Designing a minibinder against a bacterial SRPBCC family protein

Let's begin with a phenylalanine. It sits at the start of a helix in our target, a bacterial SRPBCC family protein, and it leads into a stretch rich in methionine, isoleucine and leucine. Our binder is a 63-residue miniprotein with three helices.

Here is the target sequence: MKYSVSITIDKPVDEVIALFDNVDNMKKWMEGLESFEHISGTPGEVGAKSRLEFKMGKREIEMIETITAKNLPEEFTGTYEAKGVFNIVKNSFEPLPDNKTKYSTEQEFQFKGFMKIIGLLMPGAFKKQSMKYLRDFKTFAESQ

And here is the starting binder: DEEEEYRRFKRALKKLAERYIKKNGEDKEEVREDMEDILEFARENANAGFFRVYRKIIKLFSA

The predicted pose of the binder on its target:
Amino acid sequence: MKYSVSITIDKPVDEVIALFDNVDNMKKWMEGLESFEHISGTPGEVGAKSRLEFKMGKREIEMIETITAKNLPEEFTGTYEAKGVFNIVKNSFEPLPDNKTKYSTEQEFQFKGFMKIIGLLMPGAFKKQSMKYLRDFKTFAESQ
Amino acid sequence: DEEEEYRRFKRALKKLAERYIKKNGEDKEEVREDMEDILEFARENANAGFFRVYRKIIKLFSA
């Protein structure tokens, strides 16, 4: 399952990138993120792995992030692995006129087992959630 | 009513899961865990309109 989403942020690209690339900011805009823990590699660089823990209702969900590409503002790509789900997220930032930024993500989801059926049937739910993260980041970035 | 639409969605998803287990011979417990994950995702990120649309889609693929 593949799709792309984007949003316009009323802030210069260099400032947006600085906010995005600061790990301490993730809990400030990512709803449900309970912890982010570096596991291996050099923090913030390609090959780095981190454990993310999200709370979704009563369930806690563990994801392993791996940074696979970093050439900001053009690309920051991570992979996210959880039970039955593998997600590839390519982040891109483009300067716009009037000191604005276009923040885009290319999303790929790979599902295993029963999750394959639901991932095929409900792509709109995943796209809606991706847009929520973009809106929350926009709100956070513009408040700084 | 969001709660009623969620319950209808849950019933439809459960029927699809049961057919999936029967057709593919998958571990019932694994499929139940996946279903619970999907339900929690849907409940945290959706509303009555979401549940109604996707319940109808699930039923179409379960028929």

Every structure and outcome that follows is computed, and none has been tested at the bench. Our phenylalanine is target Phe114. We compare each variant with the incumbent, the best design so far. At first that is the starting binder, which the prediction cannot place reliably on the target.

The first variant changes binder glutamate 30 to glutamine and asparagine 45 to tyrosine, and it is predicted to leave affinity about where it is. Helix 2 loses a charge and gains an aromatic ring, but its placement remains uncertain, so we keep the starting design.

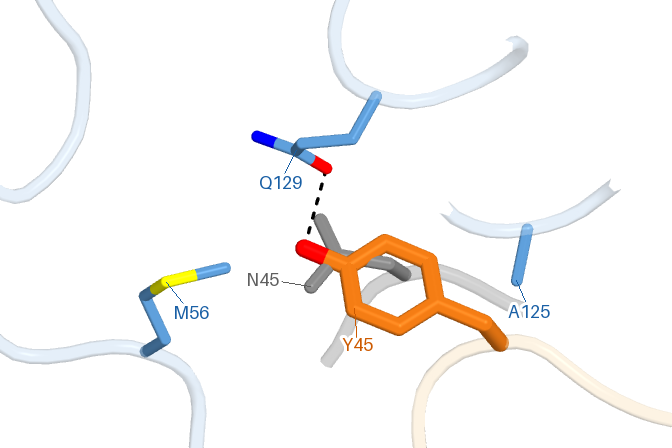
Asparagine 45 to tyrosine, with the old side chain in gray, the new one in orange, and target Met56, Ala125 and Gln129 in blue. Throughout, dashed lines are the polar contacts of just the one model drawn; the text goes by what most predictions agree on, which may be fewer bonds.

Next we change isoleucine 38 to tyrosine, phenylalanine 41 to serine and glutamate 44 to tyrosine in helix 2, with phenylalanine 50 to leucine in helix 3. According to the prediction, this variant binds worse than the incumbent. Serine removes a large nonpolar surface, which may matter, but we have no dependable contacts to confirm it.

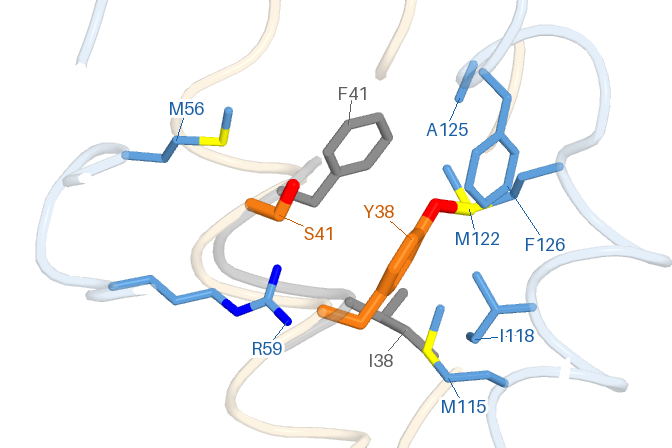
Isoleucine 38 to tyrosine and phenylalanine 41 to serine, with target Met56, Ile118, Met122 and Phe126.

Now take aspartate 34 to phenylalanine, glutamate 40 to glutamine, glutamate 44 to lysine and tyrosine 54 to glutamine. With the incumbent as baseline, they lower predicted affinity. The first three make helix 2 less acidic, which might suit the site's lysines and arginine poorly, though the geometry is too uncertain to say.

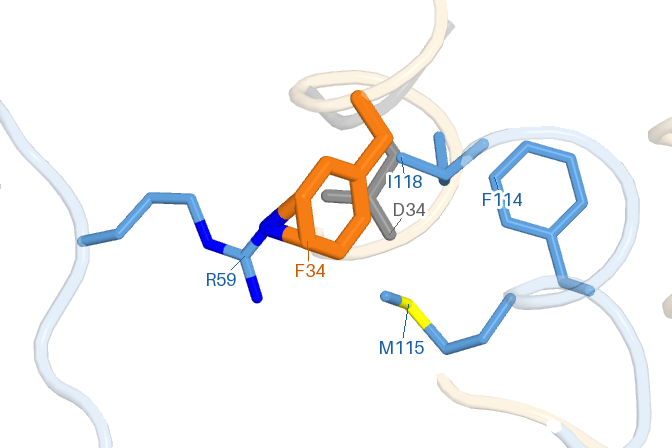
Aspartate 34 to phenylalanine, with the old binder laid onto the new pose, beside target Arg59, Phe114 and Met115.

Mutating tyrosine 20 to arginine and glutamate 33 to glutamine decreases modelled affinity. Helix 1 trades a ring for a positive charge, and helix 2 loses an acid. No trustworthy contacts tell us which is responsible.

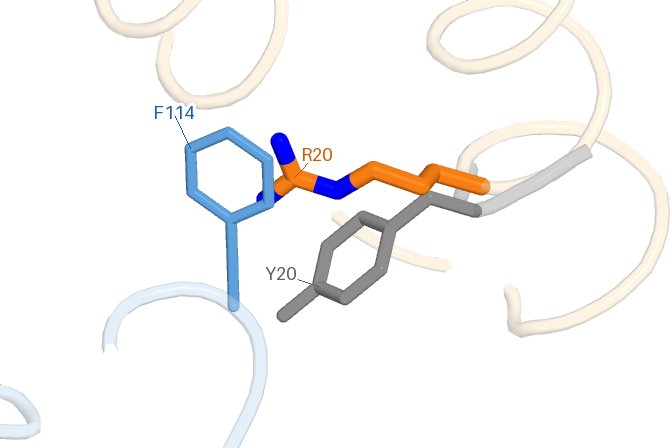
Tyrosine 20 to arginine, with the old binder laid onto the new pose, beside target Phe114.

The combination of phenylalanine 9 to valine, tyrosine 20 to leucine, isoleucine 38 to arginine and glutamate 44 to arginine is predicted to reduce affinity. Helix 1 gives up two rings while helix 2 gains two arginines. Arginine is costly to bury, but without a settled complex that explanation is a guess.

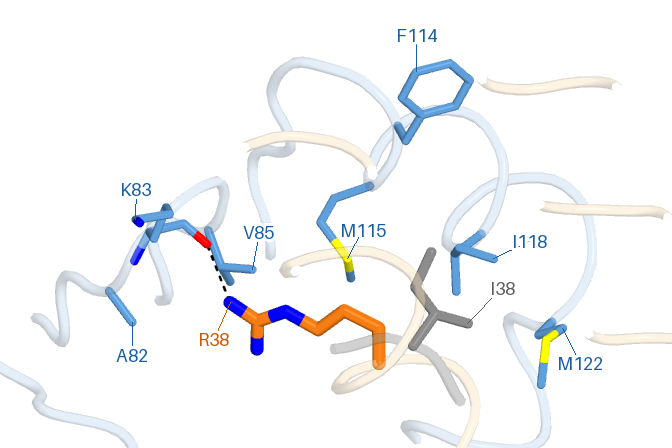
Isoleucine 38 to arginine, with target Lys83, Phe114, Met115 and Ile118.

Consider leucine 13 to isoleucine in helix 1, with aspartate 34 to tryptophan, phenylalanine 41 to alanine and asparagine 45 to glutamate in helix 2. The prediction has this variant binding worse than the incumbent. Again a setback accompanies the loss of binder Phe41, although the other mutations and an unresolved pose keep us from blaming it.

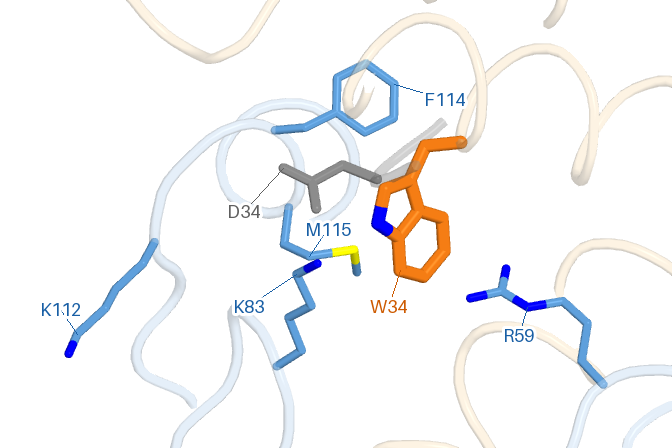
Aspartate 34 to tryptophan, with target Lys83, Phe114 and Met115.

Against the same baseline, glutamate 40 to leucine and tyrosine 54 to tryptophan keep computed affinity roughly level. Here we do get a credible pose. Binder Leu40, on helix 2, rests against target Arg59, and binder Trp54, on helix 3, meets target Leu121. These contacts bring no clear advantage, so the incumbent stays.

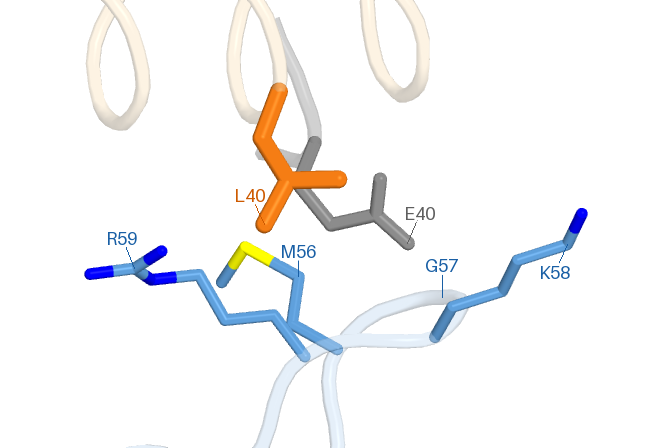
Glutamate 40 to leucine, with target Met56, Gly57, Lys58 and Arg59.

Introducing tyrosine 20 to valine and aspartate 34 to serine decreases predicted affinity. Both side chains shrink, and valine is a poor helix former, which could unsettle helix 1. The docking is too doubtful to offer an explanation of its own.

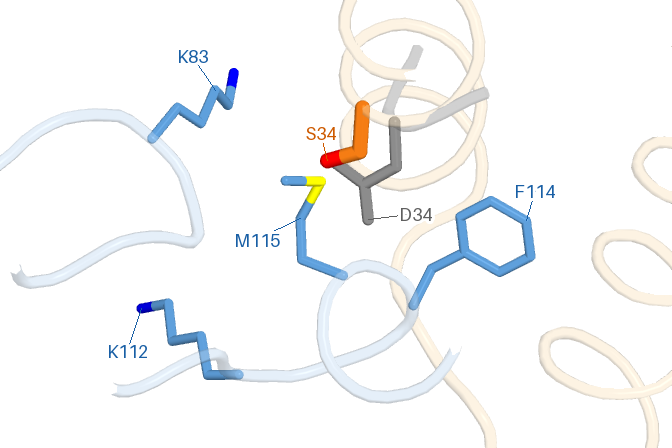
Aspartate 34 to serine, with target Lys83, Phe114 and Met115.

Glutamate 36 to glutamine in helix 2, paired with asparagine 47 to glutamine in the following loop, is expected to more or less preserve affinity. Both are mild polar exchanges, and the binder still finds no definite seat. Neither is carried forward.

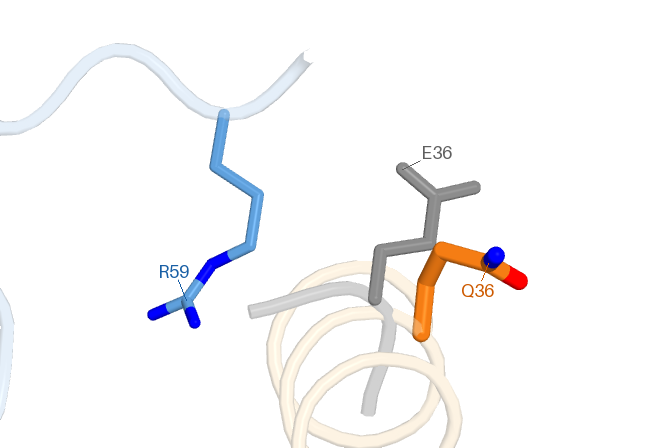
Glutamate 36 to glutamine, with target Arg59.

With asparagine 45 to phenylalanine and tyrosine 54 to serine, the variant is predicted to bind much like the incumbent. Binder Phe45 lies against target Met56 and Gln129, while the small binder Ser54 only grazes target Leu121. A gain at one position might offset a loss at the other, but we cannot separate them, and we keep neither.

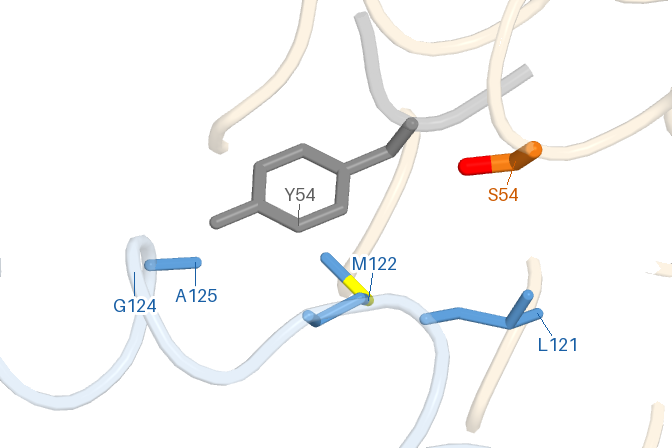
Tyrosine 54 to serine, with target Leu121, Met122 and Ala125.

Relative to the incumbent, aspartate 37 to asparagine and isoleucine 38 to methionine lower modelled affinity. In the middle of helix 2, one position stays polar and its neighbour becomes more flexible. With no reliable pose, contacts cannot explain the drop.

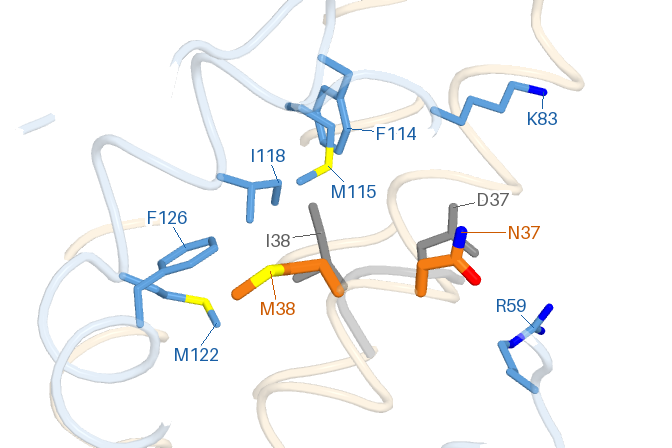
Aspartate 37 to asparagine and isoleucine 38 to methionine, with target Arg59, Phe114, Met115 and Ile118.

Introducing aspartate 37 to phenylalanine and asparagine 45 to tyrosine greatly increases predicted affinity. Helix 2 now has a well-defined place. Binder Phe37 nestles among target Met56, Ile61, Met115 and Ile118, spanning strand and helix residues, and binder Tyr45 lies against target Ala125 and Gln129.

A patch of methionines and isoleucines should welcome a phenyl ring, whereas aspartate would have to shed water with little in return. Binder Tyr45 made little difference earlier alongside Gln30, which points toward Phe37, but we never see Phe37 alone and the two rings may cooperate. This variant becomes the incumbent.

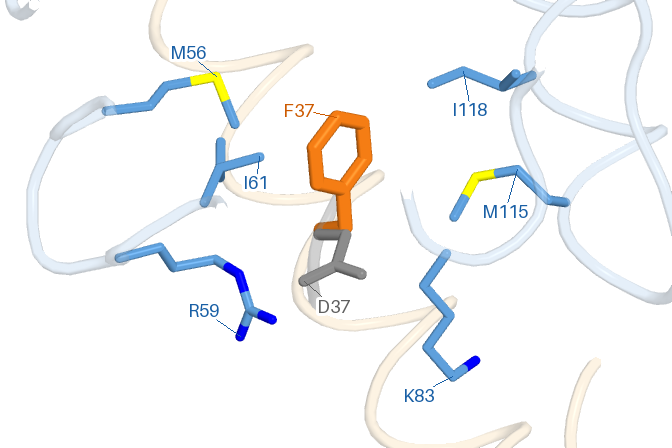
Aspartate 37 to phenylalanine, with target Met56, Ile61, Met115 and Ile118.

On that background, aspartate 34 to serine with asparagine 47 to threonine is predicted to enhance affinity. In the incumbent, binder Asp34 forms a salt bridge with target Lys83 while touching target Phe114 and Met115. Serine keeps the latter contacts, and binder Glu33 takes over the bridge. Binder Glu30 lets go of target Lys83, and binder Glu36 gains contact with target Arg59. In the loop, binder Thr47 reaches target Gly124, where asparagine had no lasting partner.

Plausibly it helps to move charge away from the nonpolar patch while keeping the ion pair. Recall that the same serine appeared in a losing variant, with a different partner mutation and background, so we cannot call it helpful by itself. Both mutations are carried forward.

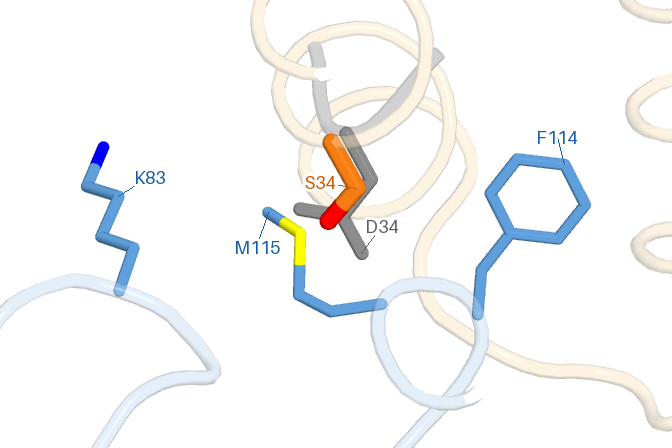
Aspartate 34 to serine, with target Lys83, Phe114 and Met115.

Now we change tyrosine 20 to tryptophan in helix 1, with phenylalanine 51 to leucine, valine 53 to leucine and lysine 59 to arginine in helix 3. According to the prediction, this variant binds better than the incumbent. Binder Trp20 gives up the tyrosine's hydrogen bond to the backbone of target Phe114, but it still covers target Gly113 and Phe114 and extends to Ile117. Binder Leu53 reaches target Met122, which valine did not. Binder positions 51 and 59 make no consistent contact before or after.

The neighbours adjust too. Binder Leu16 meets target Ile117, and binder Lys56 leans on target Leu121 and hydrogen bonds to its backbone. Binder Phe9 and Phe50 ease away from that leucine, and binder Thr47 leaves target Gly124. Longer nonpolar reach may explain the gain, but the credit is shared, and all four mutations enter the incumbent.

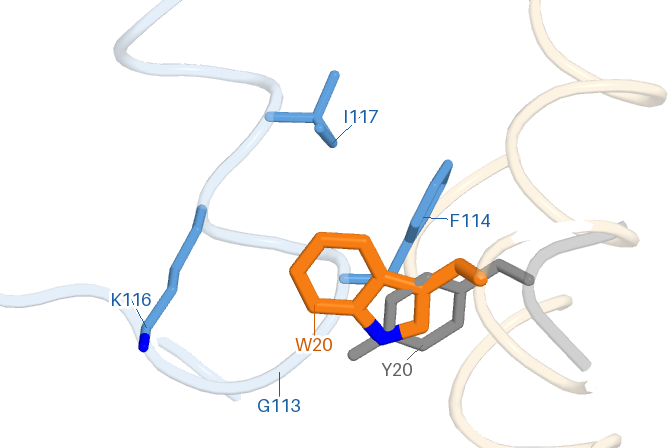
Tyrosine 20 to tryptophan, with target Gly113, Phe114 and Ile117.

With this new baseline, alanine 42 to tryptophan and lysine 56 to tryptophan sharply lower predicted affinity. Binder Trp56 loses both the packing and the backbone hydrogen bond that lysine makes with target Leu121. Binder Trp42 touches target Met122, as alanine does, but binder Leu53 loses that methionine, perhaps crowded out by the big ring. Binder Phe9 returns to target Leu121, evidently without making up the loss. Either mutation could be at fault, and both are dropped.

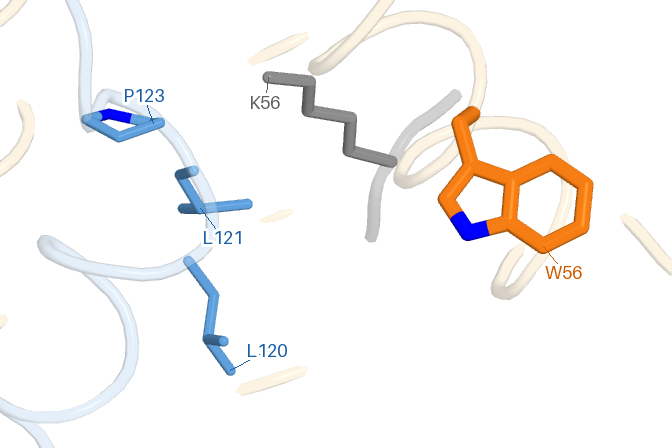
Lysine 56 to tryptophan, with target Leu120, Leu121 and Pro123.

Introducing phenylalanine 9 to valine, glutamate 40 to aspartate, alanine 42 to serine and leucine 53 to glutamine decreases computed affinity. Binder Asp40 forms a salt bridge with target Arg59, but gives up glutamate's broader contact with target Met56, Gly57 and Arg59. Binder Phe37 also picks up that arginine. Binder Ser42 stays against target Met122, binder Gln53 shifts from there to target Leu121, and binder Val9 loses a faint touch on the same leucine. A reasonable inference is that the new ion pair cannot repay lost packing and more polar surroundings for target Met122. The incumbent stands.

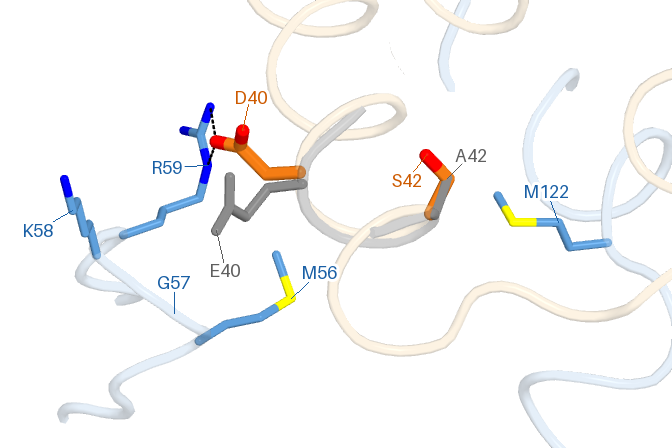
Glutamate 40 to aspartate and alanine 42 to serine, with target Met56, Arg59 and Met122.

The best design overall therefore carries Trp20, Ser34, Phe37, Tyr45, Thr47, Leu51, Leu53 and Arg59. It is predicted to bind far better than the start, through a confidently modelled interface.

Here is its sequence: DEEEEYRRFKRALKKLAERWIKKNGEDKEEVRESMEFILEFAREYATAGFLRLYRKIIRLFSA

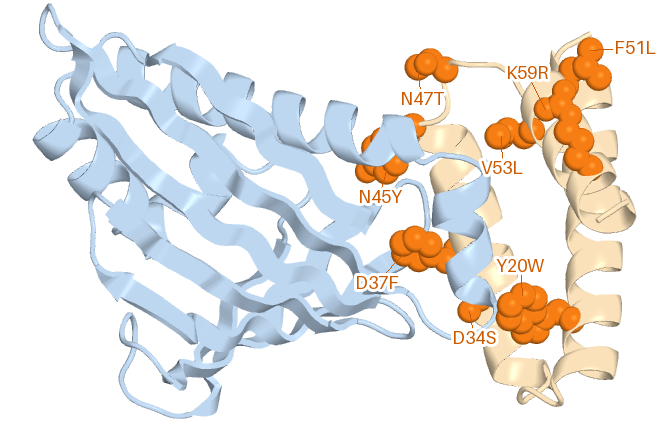
The final complex, with the target in pale blue, the binder in pale orange, and side chains that differ from the start as orange spheres.

So what does this target want? The predictions favor a broad nonpolar face centred on binder helix 2. Aromatic rings suit binder position 37, among target Met56, Ile61, Met115 and Ile118; position 41, against target Met56, Ile118, Met122 and Phe126; and position 45, over target Ala125 and Gln129. Target Phe114, where we began, is enclosed by binder Leu13, Leu16, Ala17, Trp20, Val31, Met35 and Ile38, with a small neutral residue at binder position 34. On helix 3, the favored design offers Leu53 to target Met122 and Lys56 to the backbone of target Leu121. Acids belong at the rim, with binder Glu33 pairing with target Lys83, and binder Glu36 and Glu40 beside target Arg59.

Because the mutations come in groups, the warnings are tentative. The predictions lean against leaving binder position 37 polar, stripping the ring from 20 or 41, replacing the isoleucine at 38, putting tryptophans at 42 and 56, and turning polar side chains toward target Met122.